User: The target is 3-hydroxyacyl-ACP dehydratase from unclassified Bacteroidota.

Target sequence: MLIENLFNIINKQKIAEGEFLINFNCNSKHIIFEGHFSNKPILPGVTMVQFVRESIEMLYNKKIKLISSKTVKFIHIIDPRIEQNLVLELKINYTDNNVYETRAIIKNDTTTFFQMRGNYAEF

Starting minibinder: MDLRISIEEINGKLYIIIRIDDEPVFALPVDNPSVEFEADPEDFRGQPPAKNPEEIVKIFELLTQ

Advisor: All structures and binding effects discussed here are predicted by computation, not measured.

User: What do the binder mutations A27I and F44M do?

Advisor: They are predicted to destabilize the complex greatly, so the starting design remains the parent. In that design, strand residue A27 grazes target V46, and F44 in the first helix rests against target F74. The candidate cannot be placed reliably on the target, leaving the cause unclear.

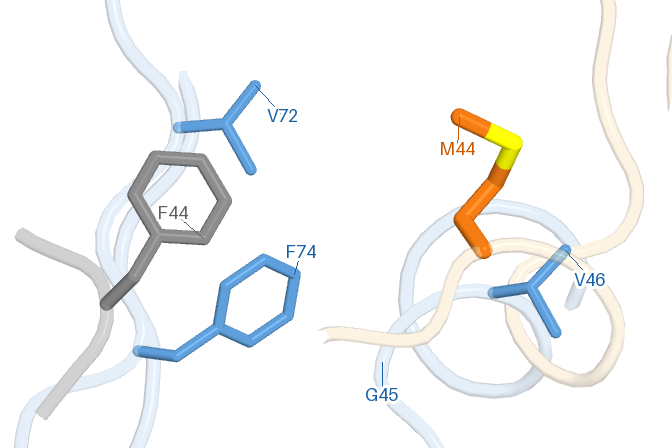
F44M overlaid on the parent's pose near target V72 and F74, with the old side chain gray, the new one orange and target residues blue. Dashes in these pictures mark polar contacts in a single prediction; the text goes by what most predictions agree on, which may be fewer bonds.

User: What about R45A with F60V?

Advisor: Predicted binding is reduced, and the parent stays. A45 preserves the backbone hydrogen bond to target F74. In the second helix, F60 touches target V46 and Q50, whereas valine reaches only V46, and binder I56 loses its contact with V46. Lost bulk at position 60 is a plausible cause, though it is not isolated.

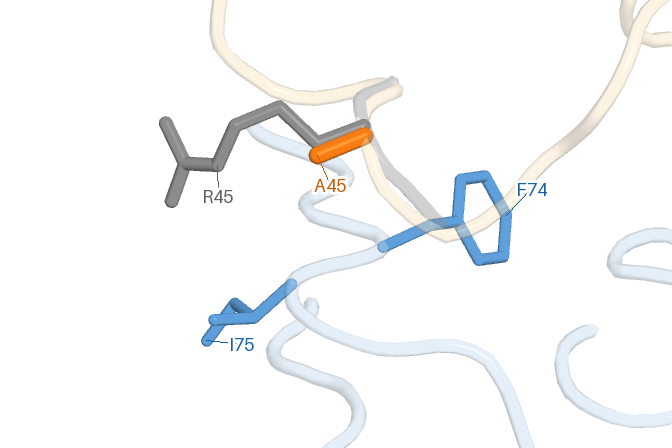
R45A beside target F74 and I75.

User: How does D31E fare?

Advisor: It brings a predicted gain and becomes the parent. In this binder loop, aspartate touches target K65. Glutamate keeps that contact, meets target F123 and forms a salt bridge with target R53, although binder I56 leaves target V46. The extra methylene probably lets the same negative charge reach the arginine.

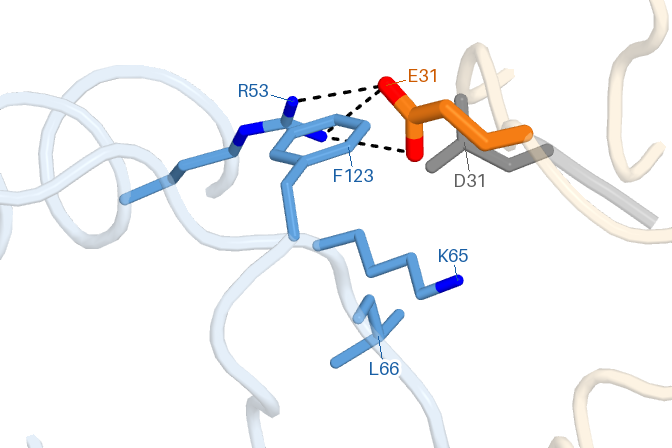
D31E with target R53, K65, L66 and F123.

User: And I59V together with L63M?

Advisor: This candidate comes out behind in the prediction and is dropped. Both sites lie in the second helix. V59 still meets target I32, H36 and P44. M63 retains target L2, L6 and I32 and adds T47, but gives up H30 and a backbone hydrogen bond to N5. That trade may be costly, as may the smaller valine.

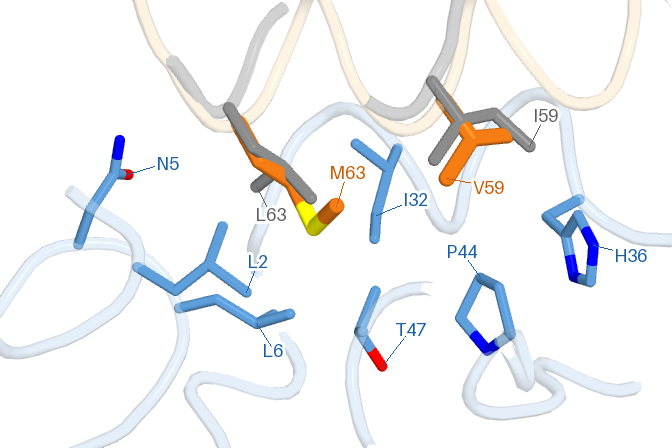
L63M and I59V among target L2, N5, L6, I32, H36, P44 and T47.

User: What happens with G46A and F60K?

Advisor: The result is a large predicted loss, and neither is kept. The parent's loop residue G46 makes a backbone hydrogen bond with target F74, while F60 lies against target V46 and Q50. No dependable binding arrangement emerges for the candidate. A charge beside nonpolar V46 could be costly, but its effect cannot be separated from the loop mutation.

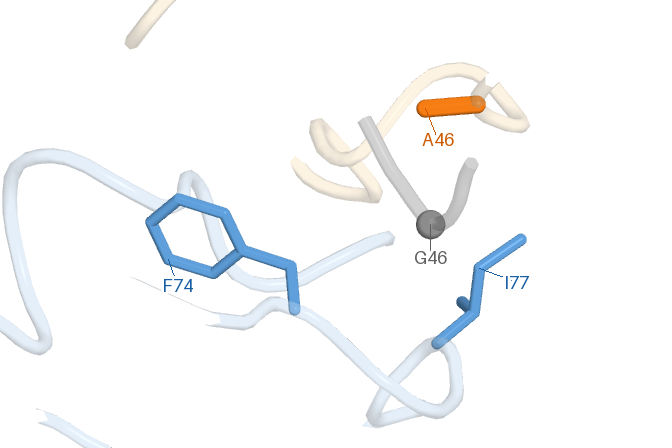
G46A superimposed on the parent's pose near target F74 and I77.

User: How about A27N and L62V?

Advisor: The pair is computed to be strongly unfavorable, so the parent stands. Binder A27 lightly brushes target V46, and L62 in the second helix leans on target I32. With the mutations, the binder's placement is too uncertain to show what the polar asparagine or shorter valine does.

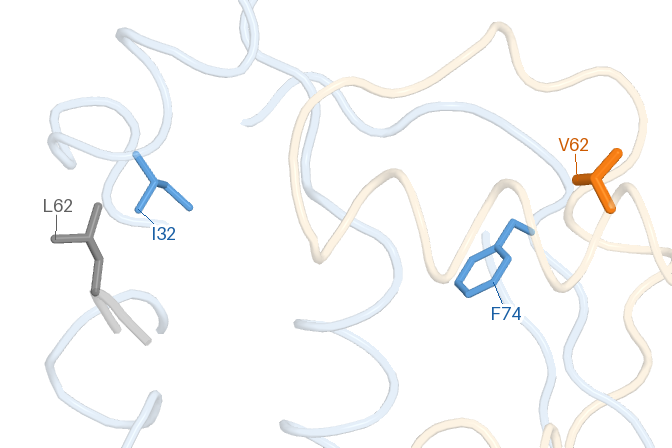
L62V overlaid on the parent's pose, with target I32 and F74.

User: What do E31Q and F37Y do?

Advisor: Predicted binding is sharply reduced, and both are discarded. Glutamine removes the charge that pairs with target R53. Tyrosine adds a hydroxyl to a strand residue nestled against target L66, S69 and V72. Either could hurt, but there is no trustworthy model of the new contacts.

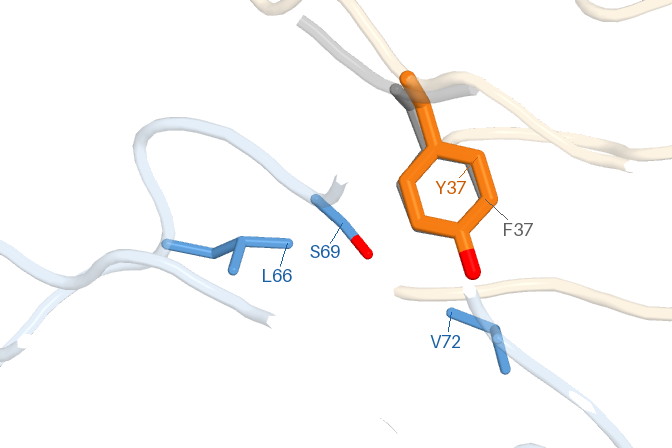
F37Y placed on the parent's pose beside target L66, S69 and V72.

User: What about F26M alone?

Advisor: It is predicted to destabilize the complex, so F26 stays. From its strand, the ring contacts target G45, V49 and F74; methionine exchanges V49 for V46. Binder V35 and F37 also lose target L66, and E36 loses target S68, despite new contacts from the second helix. The rigid ring may seat the neighboring strand better than a flexible chain does.

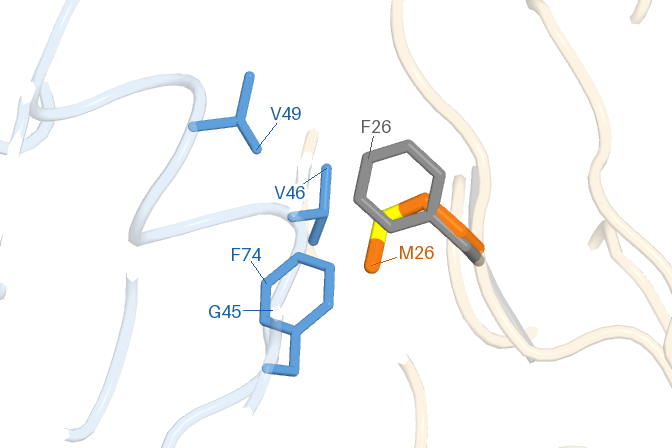
F26M among target G45, V46, V49 and F74.

User: And R45A combined with L62K?

Advisor: The candidate comes out far behind in the prediction and is set aside. A45 makes a backbone hydrogen bond with target F74, which R45 only skims in this parent. However, K62 has no lasting contact where leucine met target I32, and binder F37 loses target L66. Lysine probably suits that nonpolar spot poorly, though R45A may contribute.

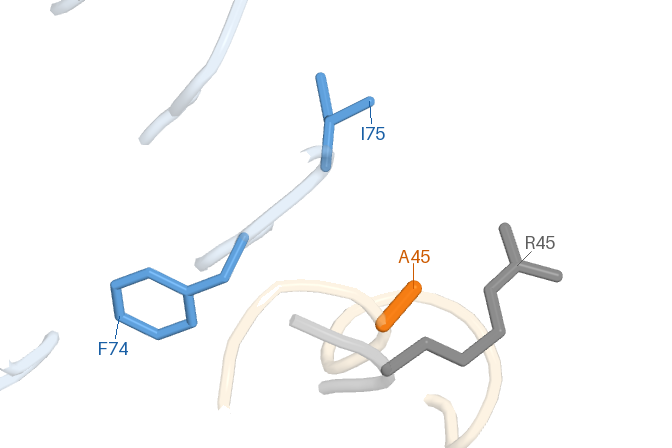
R45A next to target F74 and I75.

User: How do D43Y and F44M turn out?

Advisor: They give a large predicted loss, leaving the parent in place. In its first helix, D43 touches target K73 and shares a backbone hydrogen bond with target F74, which F44 also contacts. The candidate has no reliable docked position. Both candidates containing F44M fare this way, suggesting that the ring matters, but neither tests it alone.

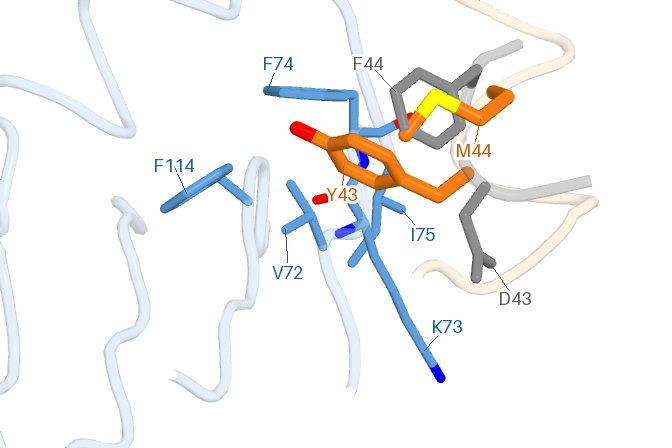
D43Y and F44M overlaid on the parent's pose near target V72, K73 and F74.

User: What follows from E31V with E36D?

Advisor: This combination is computed to be highly unfavorable and is not kept. V31 loses the salt bridge to target R53 and the contacts with K65 and F123. Strand residue E36 pairs through its backbone with target I67 and S69, but D36 scarcely reaches S69. The binder shifts, and its E38 loses a backbone bond to S69 too. Either mutation could underlie the disrupted strand pairing.

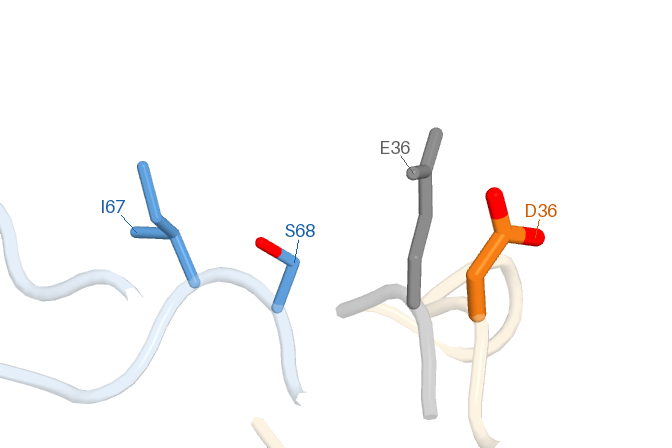
E36D alongside target I67 and S68.

User: What about N32D and F60W?

Advisor: Together they are predicted to stabilize the complex, and both join D31E in the parent. Loop residue N32 has no persistent target partner, whereas aspartate forms a salt bridge with target K65. W60 keeps target V46 and Q50 and extends to L2. Binder L62 also gains target I31, and F26 trades target G45 for V46. Charge pairing and a broader ring may both help, in unknown shares.

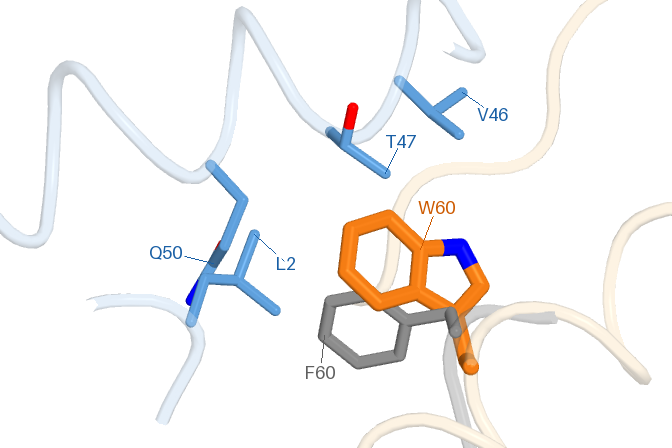
F60W with target L2, V46, T47 and Q50.

User: How does V35R compare?

Advisor: Predicted binding is reduced, so valine is retained. This loop residue sits against target L66 and I67. Arginine instead contacts I67 and S68 and hydrogen bonds to the I67 backbone. Binder R45 and G46 gain backbone bonds to target F74, but L28 loses target V49, and E31 loses target R53 and F123. Those losses seem to outweigh the new bonds.

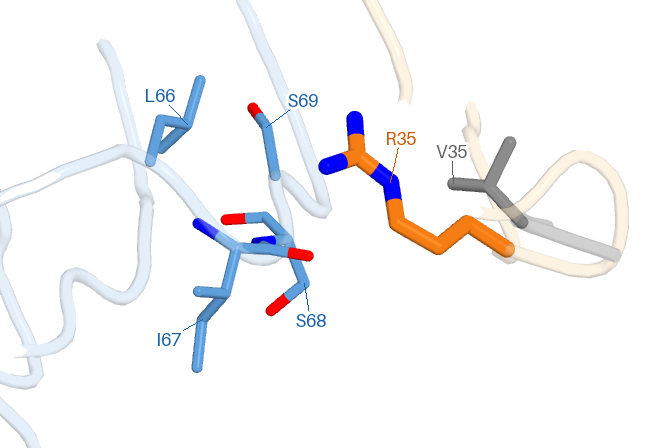
V35R near target L66, I67, S68 and S69, with the parent laid onto the candidate's pose.

User: And E38Q?

Advisor: Predicted binding is essentially unchanged, and the parent keeps E38. Either residue makes the strand's backbone hydrogen bond to target S69 and touches target K70, although binder F44 loses target V72 in the candidate. The backbone appears to matter more here than the charge, even beside a lysine.

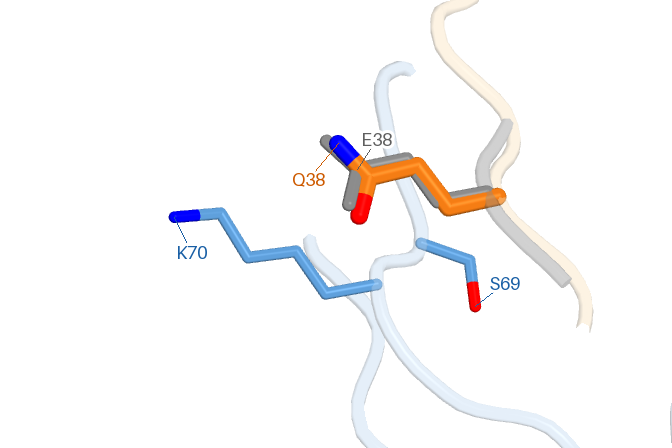
E38Q beside target S69 and K70.

User: What do I18V and G46L do?

Advisor: This candidate comes out ahead in the prediction and becomes the parent. G46 only brushes target I77, while leucine settles against target I75 and H76. Some contacts go: binder F37 with target L66, I59 with target I32, and the L63 backbone bond to target N5. Strand position 18 has no consistent target contact before or after. Leucine's added nonpolar surface is the likelier explanation, but an indirect effect of I18V remains possible.

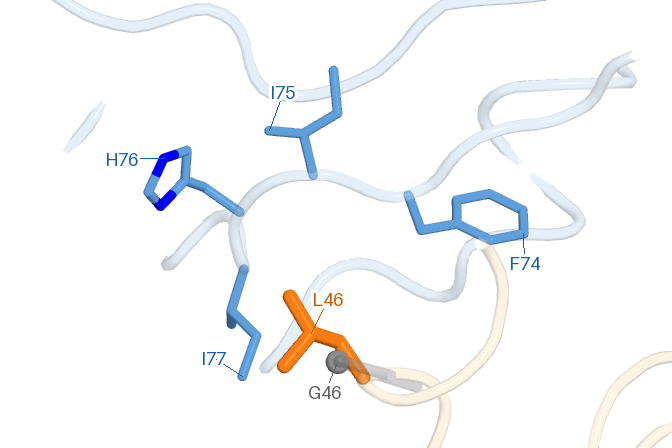
G46L with target F74, I75, H76 and I77.

User: How about Q47Y with I59N?

Advisor: The predicted loss is large, and neither carries forward. Loop residue Q47 hydrogen bonds to the target G45 backbone and touches target F74. Tyrosine bonds to the target L43 backbone instead, keeping F74 and adding P44. N59 meets target I32 in place of P44 and V46, while binder F44 loses target V72 and L62 loses target I31. Polar asparagine may suit this nonpolar patch poorly, or tyrosine may disturb the loop's fit.

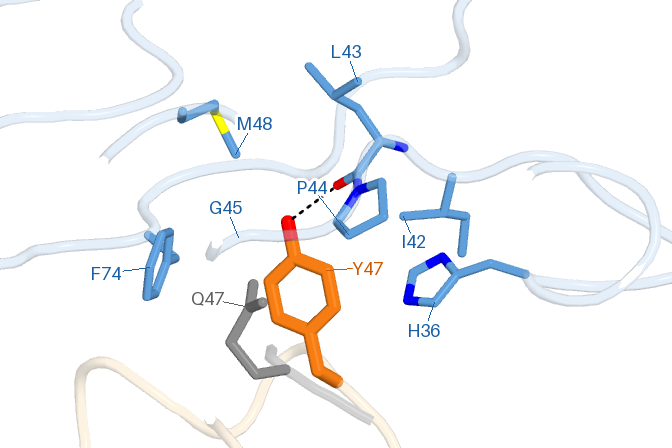
Q47Y near target L43, P44, G45 and F74.

User: What does I5V do?

Advisor: It is computed to be about neutral and is not adopted. Neither side chain maintains a target contact from the binder's first strand, which probably explains why trimming it matters little.

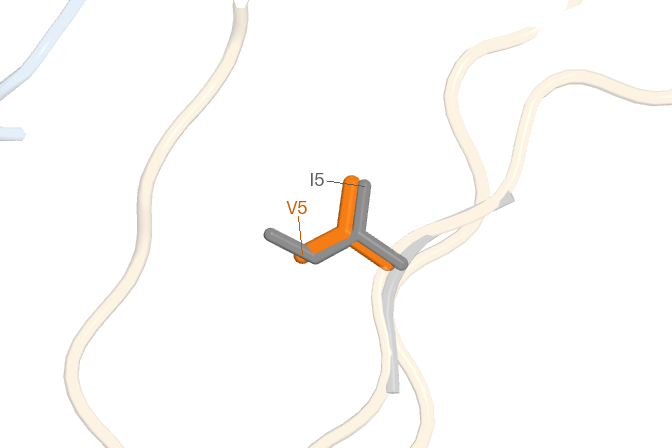
I5V, with no target residue close enough to draw.

User: Which design is best overall, and what does this target want from a binder?

Advisor: The best carries I18V, D31E, N32D, G46L and F60W. Its predicted binding is greatly improved over the start, and its interface is modelled with confidence.

Final sequence: MDLRISIEEINGKLYIIVRIDDEPVFALPVEDPSVEFEADPEDFRLQPPAKNPEEIVKIWELLTQ

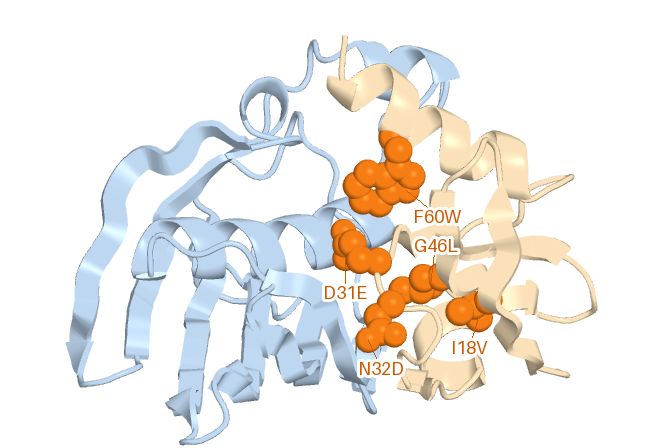
The whole final complex, with the target pale blue, the binder pale orange and side chains that differ from the start as orange spheres.

The predictions favor backbone pairing from binder E36 and E38 to target I67 and S69, and from D43 to target F74. They also favor an acidic loop, with E31 reaching target R53 and D32 meeting target K65. Only D31E shows a predicted gain in isolation.

Much of the remaining interface calls for nonpolar side chains. Aromatic F26 covers target V46, V49 and F74, binder F37 and F44 meet target V72, and V35 fits target L66 and I67. L46 lies against target I75 and H76, next to polar Q47, which bonds to the target G45 backbone. Along the second helix, I59 and the large W60 ring meet target V46, while L62 and L63 meet target I32.

The predictions argue against methionine at binder position 26 and arginine at 35. Less certainly, because the mutations come in pairs, they discourage removing the charge at 31, shortening E36, giving up the rings at 44 or 60, and putting polar or charged side chains at 59, 60 or 62.